The starting design was an antibody Fv directed against a DUF3240 domain-containing protein from Sphingomonadales.

Target sequence: MNRVVLRLSCAAGDADTIAEVLRDHLRAPVHLRREEVLGRDFDDAATGERVAGSLARAAIEVELADGQVASAVEAARTARRRLPFRWRTTAVLDGGRVE

Starting design: VH: EVQLVESGGGLVQPGGSLRLSCAASGFTFKDYRMNWVRQAPGKGLEWVGEILPDPPRGTTHYAESVKGRFTISRDDSKNSLYLQMNSLKTEDTAVYYCAREDVIYDSSGEDHTYLDPWGQGTTVTVSS VL: DIVMTQTPLSLSVTPGQPASISCKSSQSLTGVFGIISLNWVLQKPGQSPQRLIYEASNRFSGVPDRFSGSGSGTDFTLKISRVEAEDVGVYYCMQDYRLITFGQGTKLEIK

A model of the two together, with the target as the first chain:
Amino acid sequence: MNRVVLRLSCAAGDADTIAEVLRDHLRAPVHLRREEVLGRDFDDAATGERVAGSLARAAIEVELADGQVASAVEAARTARRRLPFRWRTTAVLDGGRVE
Amino acid sequence: EVQLVESGGGLVQPGGSLRLSCAASGFTFKDYRMNWVRQAPGKGLEWVGEILPDPPRGTTHYAESVKGRFTISRDDSKNSLYLQMNSLKTEDTAVYYCAREDVIYDSSGEDHTYLDPWGQGTTVTVSS
Amino acid sequence: DIVMTQTPLSLSVTPGQPASISCKSSQSLTGVFGIISLNWVLQKPGQSPQRLIYEASNRFSGVPDRFSGSGSGTDFTLKISRVEAEDVGVYYCMQDYRLITFGQGTKLEIK
């Protein structure tokens, strides 16, 4: 019933794989953006990223029912092959498509 | 010096079981994804599976040819990787390598992964 | 599973002559950000495999510049501009876009 947006920040090299799994799992459009993350989460930063001072990541977003979040995150977890990803959800208050 | 040493190979009958070990040294084993790759006599390389360094047990993925029969595990406190092989078939006869998945960084800070180093391999023979 | 198909499976080359090996994947290995998940590996006789090329065209440190890789999408090529005796072995393409699969290998020999 309640809709949320799931946002993942993952290694750029995992973006296509995680996005495909989420699209297949949810049957929903998945939005991808490349991002440079300034500031540090050094526990998951690669050696080159620590030297460069930024993290090369991808943002993956998909709208889903809040009851689907746990299974979507698990699908992404099993698809991950590179550095850990971070995720959060944001409530959708209203939405639509204008023709 | 980074080293991987496989052990546990031998002769086993079809339907039998065998457990391979890979002892790692020279790097922080718990931080790395590890792989098993095999090579049948006179044949090419075949990826068997991988185990990620995520708690509590590590996420595993397998080639379709071994799924359901083989289990990859790791013991980070012993720097050891394992391959449990059940329901062995004659087509499982091969040299089995363990390989670390290492990382190279390009000039833009992107990571690229590759298998390095590889162990010397341990031979498994499945025959009646 | 992504199937990797190499041609030729065997190649016999006169020293100093060029060699070319083709690798085709059953689906694109180029991600939406342009990352190409295609690698080349060499197994010399009696040795464990060793790295050559990552992301289709980038040589690892210590790999001679006579080796070059190219391609994108589903079609990839490894070229050796002048084959030397130490280049003998089996060359594999390897994808790591979805899990890992190898091509069948191309055996390079000197004639």

Every structure and binding effect described here was computed, not measured. Binder residues carry H: (heavy chain) or L: (light chain), target residues have no prefix, and numbering is sequential along each chain.

The heavy chain faced the target's basic stretch of Arg77, Arg80, Arg81 and Arg82, forming salt bridges through H:Glu50, H:Asp54 and H:Glu101, while H:Glu110 reached Arg34. CDR-L1 laid L:Val32, L:Phe33 and L:Ile35 across a patch including Ala12, Ala15, Leu32 and Ala58. CDR-L3 touched Arg81 and the helix carrying Asp16, Thr17 and Glu20. This design was the first baseline, the running best against which each step was compared.

## Step 1: L:Asp96→Asn

When introduced into this binder, L:Asp96→Asn impaired predicted binding. The aspartate's backbone had hydrogen-bonded to Arg81. The variant could not be placed reliably, so a cost from losing negative charge beside the target's arginines was only an inference.

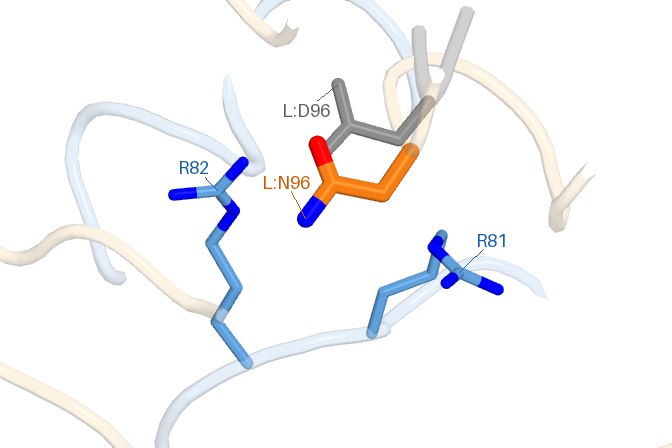
L:Asp96→Asn near Arg81 and Arg82, with the old side chain gray, the new one orange and target residues blue. The close-ups each come from a single predicted structure, whose polar contacts are dashed; the description keeps to bonds found in a majority of the models.

## Step 2: L:Arg98→Lys

The predicted effect of L:Arg98→Lys on binding was neutral. Both side chains formed a salt bridge with Glu20, suggesting that either positive group sufficed. The baseline kept arginine.

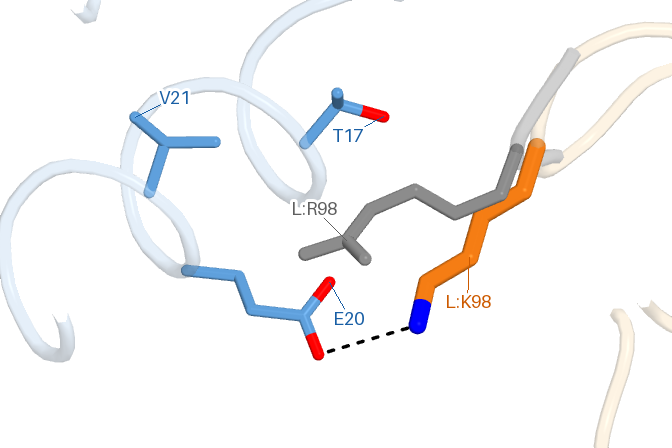
L:Arg98→Lys beside Thr17, Glu20 and Val21.

## Step 3: L:Tyr97→Leu

The modelled complex bearing L:Tyr97→Leu was likely no different in strength from the baseline. Leucine lost the ring's contact with Asp16 but preserved the backbone hydrogen bond to Thr17, so the ring appeared dispensable. The substitution was not kept.

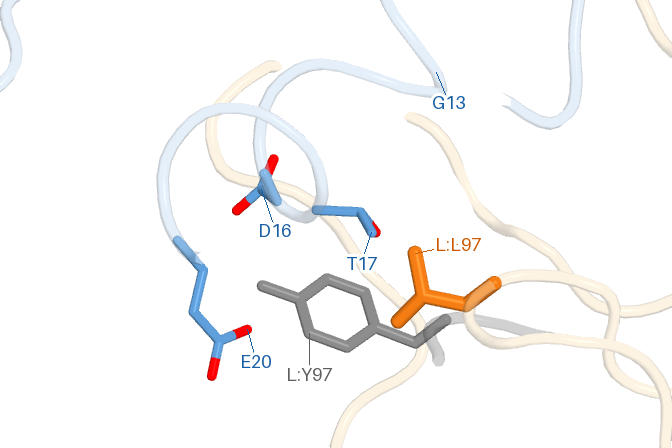
L:Tyr97→Leu beside Asp16, Thr17 and Glu20.

## Step 4: L:Phe33→Asp + L:Tyr97→Lys

With L:Phe33→Asp + L:Tyr97→Lys introduced, predicted affinity fell sharply. The phenylalanine had nestled among Ala15, Arg33, Arg34 and Ala58, and the tyrosine against Asp16. No dependable binding arrangement emerged. Burying a carboxylate in place of the phenylalanine was a plausible cause, but the two substitutions were not separated.

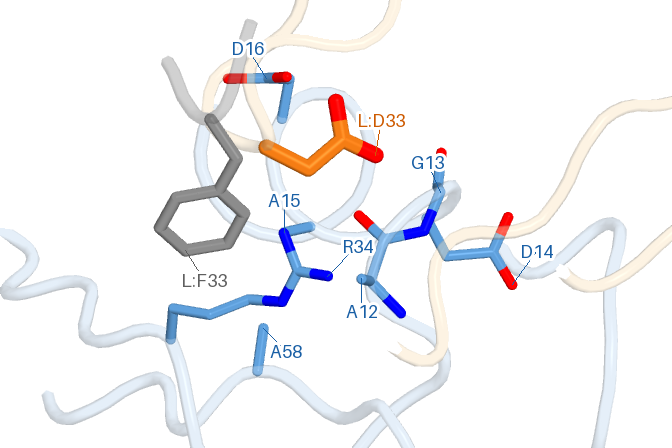
L:Phe33→Asp, overlaid on the baseline pose, near Ala15, Asp16, Arg34 and Ala58.

## Step 5: L:Gly31→Lys

Introducing L:Gly31→Lys was predicted to impair binding. This CDR-L1 glycine had only grazed Asp16, and the variant's position on the target was uncertain, leaving the loss unexplained by contacts.

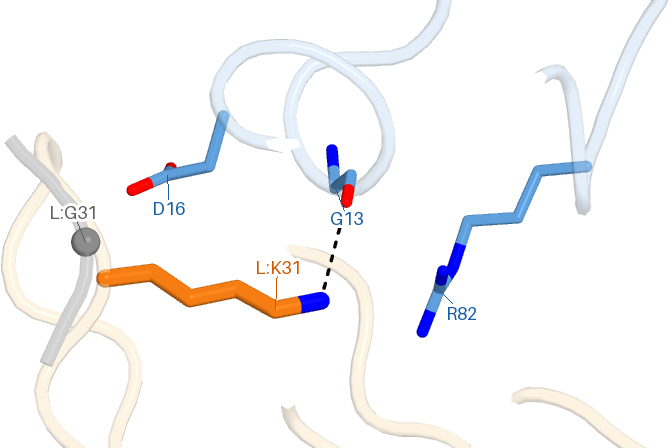
L:Gly31→Lys near Gly13, Asp16 and Arg82.

## Step 6: H:Glu110→Asn

The computed effect of H:Glu110→Asn on binding was favorable. In CDR-H3, packing and a salt bridge with Arg34 gave way to a hydrogen bond. Elsewhere, H:Arg57 gained a salt bridge with Glu74 and H:Arg33 bonded to the Arg80 backbone, while H:Leu52 and H:Asp54 lost contacts with Arg80. The shorter, neutral side chain may have let the heavy chain settle differently. This variant became the baseline.

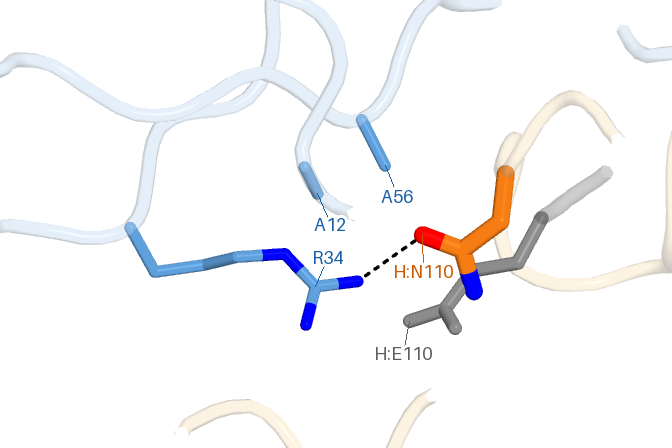
H:Glu110→Asn near Ala12, Arg34 and Ala56.

## Step 7: L:Asp96→Tyr

The modelled complex bearing L:Asp96→Tyr was likely looser than the baseline. Aspartate now only brushed Arg81 and Arg82. Tyrosine made a backbone hydrogen bond to Arg81, but H:Arg57 lost its contacts with Glu74 and Arg77. Both neutral replacements at L:96 had fared worse, suggesting that the charge mattered even without close contact.

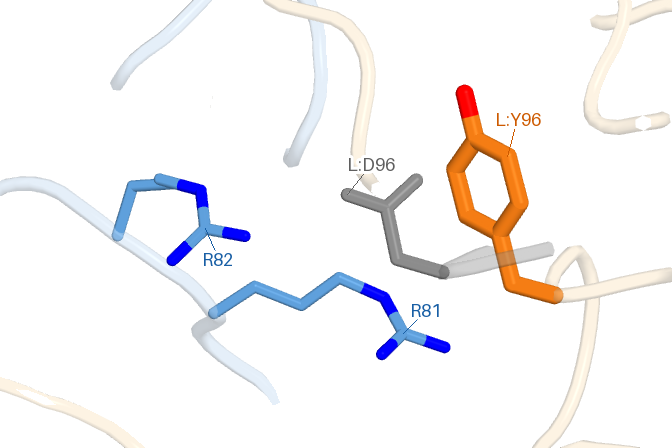
L:Asp96→Tyr beside Arg81 and Arg82.

## Step 8: H:Arg33→Tyr + H:Tyr105→His

With H:Arg33→Tyr + H:Tyr105→His introduced, predicted affinity fell. The new CDR-H1 tyrosine removed a positive charge from among the target's arginines, lying against Arg81 and Arg82 and bonding to their backbones. In CDR-H3, histidine touched Ala46, whereas H:Tyr105 had covered Gly48, Glu49 and Leu83. Lost packing may have outweighed any relief of repulsion, though neither substitution was tested alone.

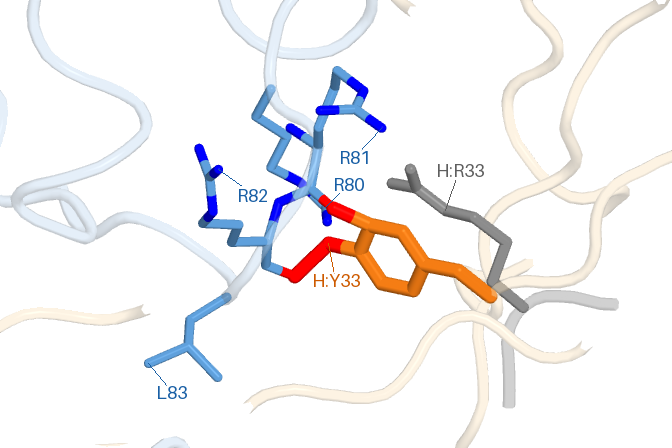
H:Arg33→Tyr beside Arg80, Arg81, Arg82 and Leu83.

## Step 9: L:Ser37→Phe

When introduced into the baseline, L:Ser37→Phe improved predicted binding. The CDR-L1 serine had hydrogen-bonded to Arg82, whereas phenylalanine rested against both Gly13 and Arg82. A flat ring can cover the backbone exposed at a glycine and lie along an arginine, which may explain the gain. L:Asp96 also gained a backbone hydrogen bond to Arg82, and H:Leu52 met Arg80 and Arg81. The substitution was carried forward.

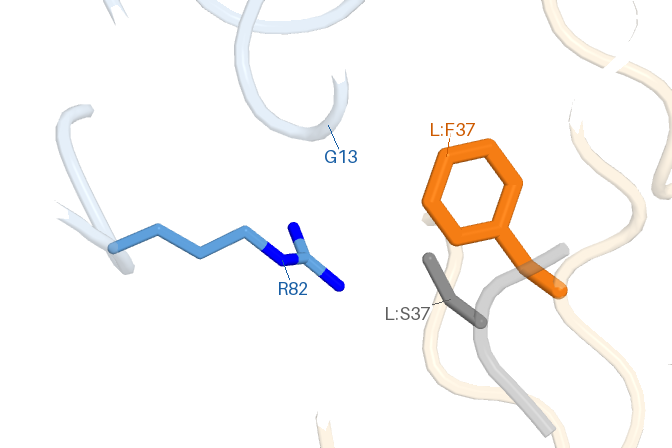
L:Ser37→Phe beside Gly13 and Arg82.

## Step 10: H:Glu50→Asp + L:Ile35→Trp

The predicted effect of H:Glu50→Asp + L:Ile35→Trp on binding was detrimental. The shorter CDR-H2 acid still paired with Arg81, and tryptophan extended the Ala12 contact to Gly13. Despite some new polar contacts elsewhere, L:Phe37 lost its packing against Arg82 and L:Asp96 its bond to that residue. Added bulk may have shifted the light chain, but either substitution could have been responsible.

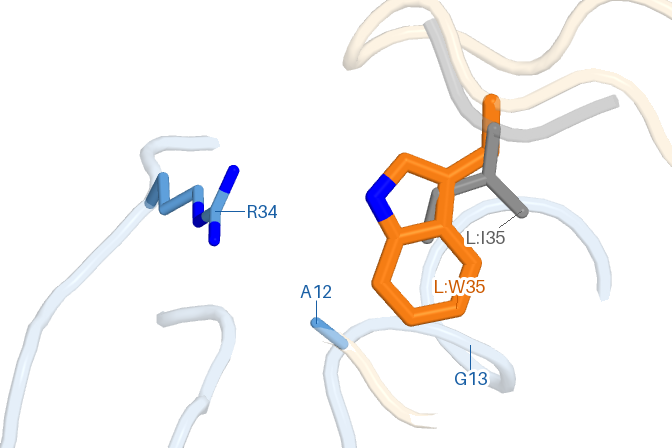
L:Ile35→Trp near Ala12, Gly13 and Arg34.

## Step 11: H:Arg33→Trp + L:Phe37→Ser

The modelled complex bearing H:Arg33→Trp + L:Phe37→Ser was likely much looser than the baseline. Tryptophan leaned on Arg81 and Arg82 but lacked arginine's hydrogen bond to the Arg81 backbone. Serine gave up the packing against Gly13 and Arg82 and found no lasting partner. Undoing step 9 probably contributed, while tryptophan's share remained unknown.

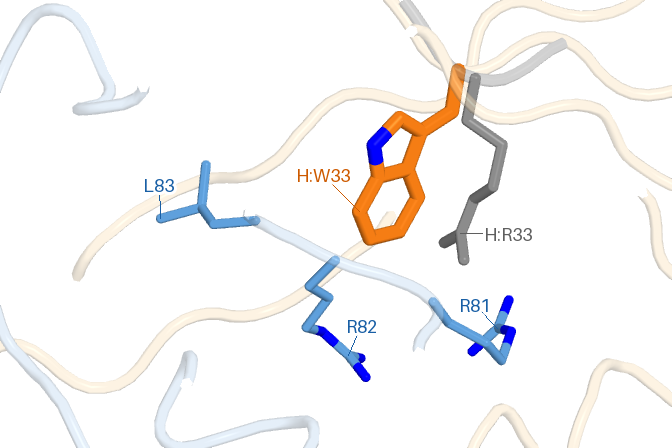
H:Arg33→Trp beside Arg81, Arg82 and Leu83.

## Step 12: L:Phe33→Lys

With L:Phe33→Lys introduced, computed affinity fell steeply. The ring had contacted Ala12, Ala15, Arg33, Arg34 and Ala58, and the variant yielded no trustworthy pose. A site lined by alanines and arginines would probably offer lysine poor solvation and charge repulsion. As in step 4, a charge here accompanied a large predicted loss.

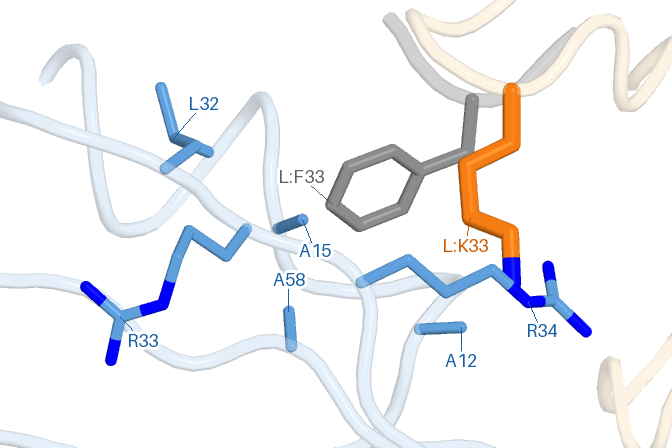
L:Phe33→Lys, overlaid on the baseline pose, among Ala12, Ala15, Arg33, Arg34 and Ala58.

## Step 13: H:Asp111→Trp

When placed in CDR-H3, H:Asp111→Trp impaired predicted binding. Aspartate had only skimmed Ala11, Ala12, Gly13 and Arg82, while tryptophan packed against Ala11 and Leu83. The added contact did not explain the loss.

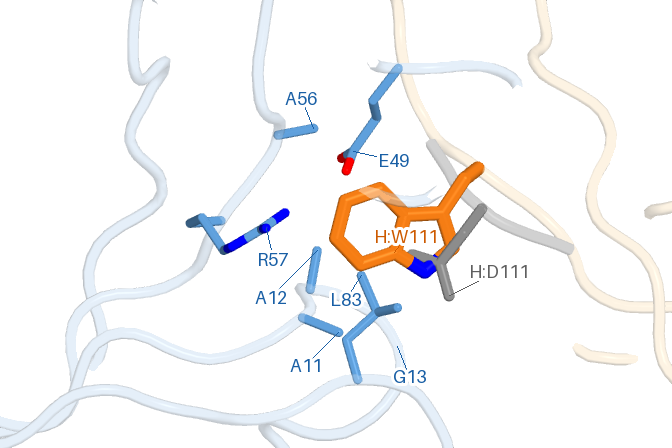
H:Asp111→Trp near Ala11, Ala12, Gly13 and Leu83.

## Step 14: H:Gly109→Arg + L:Val32→Ile

The computed effect of H:Gly109→Arg + L:Val32→Ile on binding was neutral. Glycine had scarcely reached Ala56, whereas arginine added a salt bridge with Glu36, a hydrogen bond to Ser54 and a backbone bond to Arg34. Isoleucine reproduced valine's contacts with Asp16 and Leu32. The cost of desolvating and ordering arginine may have offset its new bonds. Neither substitution was kept.

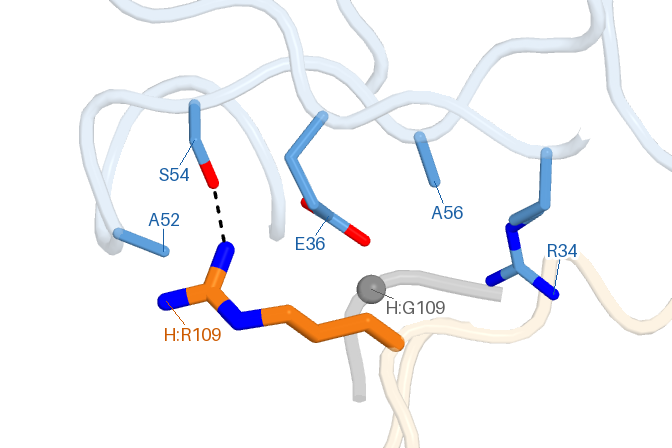
H:Gly109→Arg near Arg34, Glu36, Ser54 and Ala56.

## Step 15: H:Gly109→Trp + L:Phe33→Trp

The modelled complex bearing H:Gly109→Trp + L:Phe33→Trp was likely far looser than the baseline. H:Trp109 lay against Ala56, and L:Trp33 kept phenylalanine's partners while adding Leu32. However, H:Asn110 lost its hydrogen bond to Arg34, and H:Thr113 its packing against Arg82. Either large ring, or both, may have displaced CDR-H3.

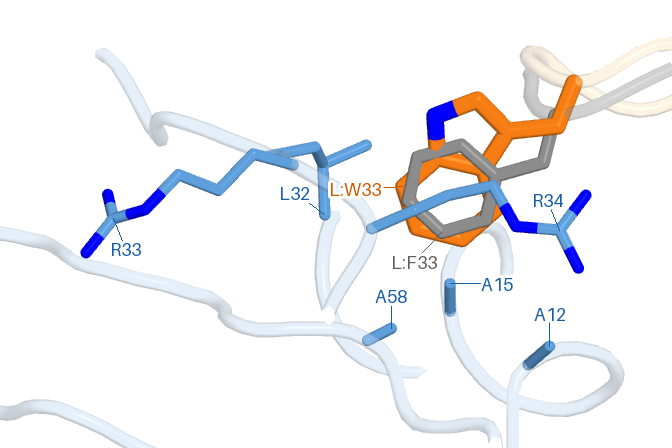
L:Phe33→Trp among Ala15, Leu32, Arg33, Arg34 and Ala58.

## Step 16: H:Asp111→Gln

With H:Asp111→Gln introduced, predicted affinity held steady. Glutamine replaced aspartate's marginal contacts with packing against Arg82 and Leu83. Meanwhile, Arg81 gained a salt bridge with H:Glu101 and lost contact with H:Leu52. The position apparently did not need its charge, pointing to tryptophan's bulk or hydrophobicity in step 13. The baseline kept aspartate.

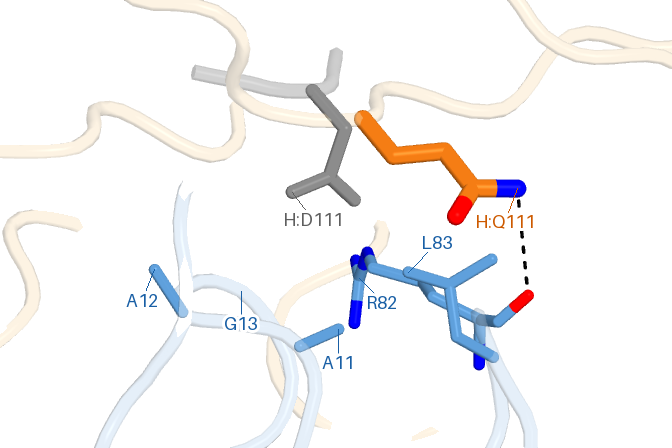
H:Asp111→Gln near Ala11, Gly13, Arg82 and Leu83.

## Step 17: H:Glu101→Ala + L:Tyr97→Phe

When introduced together, H:Glu101→Ala + L:Tyr97→Phe improved predicted binding. H:Glu101 had no persistent target contact in this baseline, and alanine made none. Phenylalanine stayed against Asp16 without tyrosine's hydrogen bond. Elsewhere, H:Arg57 settled against Arg77, H:Asp54 lost its salt bridge there, and some packing against Arg81 and Arg82 disappeared. These changes did not clearly explain the gain, and neither substitution could be credited alone. Both were kept.

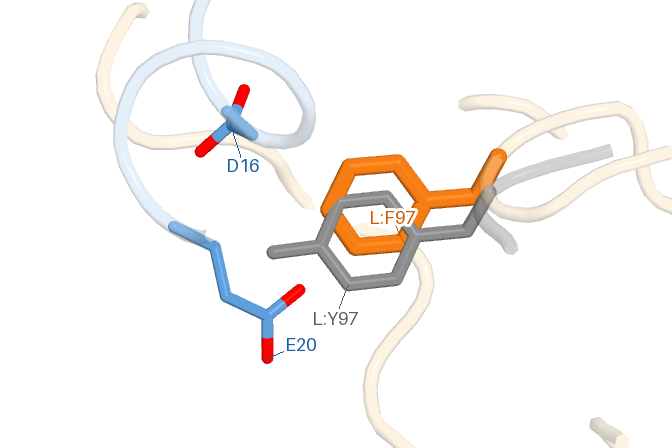
L:Tyr97→Phe beside Asp16 and Glu20.

## The resulting design

The best design carried H:Glu101→Ala + H:Glu110→Asn + L:Ser37→Phe + L:Tyr97→Phe. Its predicted binding was far better than that of the starting design, with moderate confidence in the modelled interface.

Final design: VH: EVQLVESGGGLVQPGGSLRLSCAASGFTFKDYRMNWVRQAPGKGLEWVGEILPDPPRGTTHYAESVKGRFTISRDDSKNSLYLQMNSLKTEDTAVYYCARADVIYDSSGNDHTYLDPWGQGTTVTVSS VL: DIVMTQTPLSLSVTPGQPASISCKSSQSLTGVFGIIFLNWVLQKPGQSPQRLIYEASNRFSGVPDRFSGSGSGTDFTLKISRVEAEDVGVYYCMQDFRLITFGQGTKLEIK

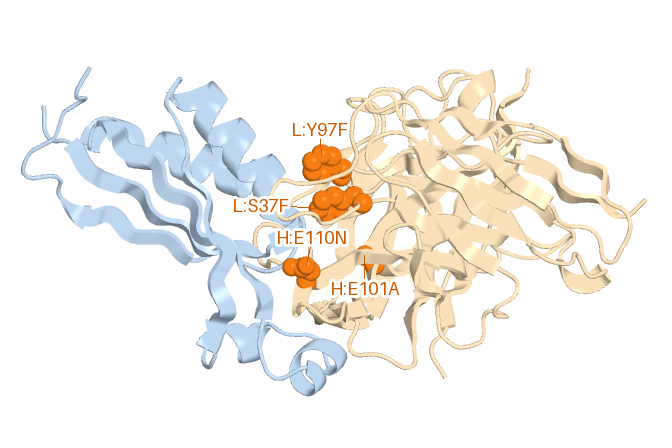
The final complex, with the target pale blue, the binder pale orange and side chains that differ from the start as orange spheres.

## What the target wanted

On the alanine-rich patch, the predictions favored phenylalanine at L:33, supported by aliphatic side chains at L:32 and L:35 and another phenylalanine at L:37 over Gly13. Beside Arg81 and Arg82 they favored an acid at L:96, which formed salt bridges with both in the final model. H:Glu50 and H:Asp54 also paired with the basic stretch, although their individual contributions were not isolated. Acids were not preferred everywhere: asparagine outperformed glutamate at H:110 opposite Arg34, and H:101 accepted alanine. Either arginine or lysine at L:98 served Glu20, and L:97 tolerated leucine or an aromatic ring.

The predictions argued against a charge at L:33, neutralizing L:96, lysine at L:31 and tryptophan at H:111. Every variant that added a tryptophan fared worse, as did both that replaced H:Arg33 with an aromatic residue, though most of these carried a second substitution that could have shared the blame.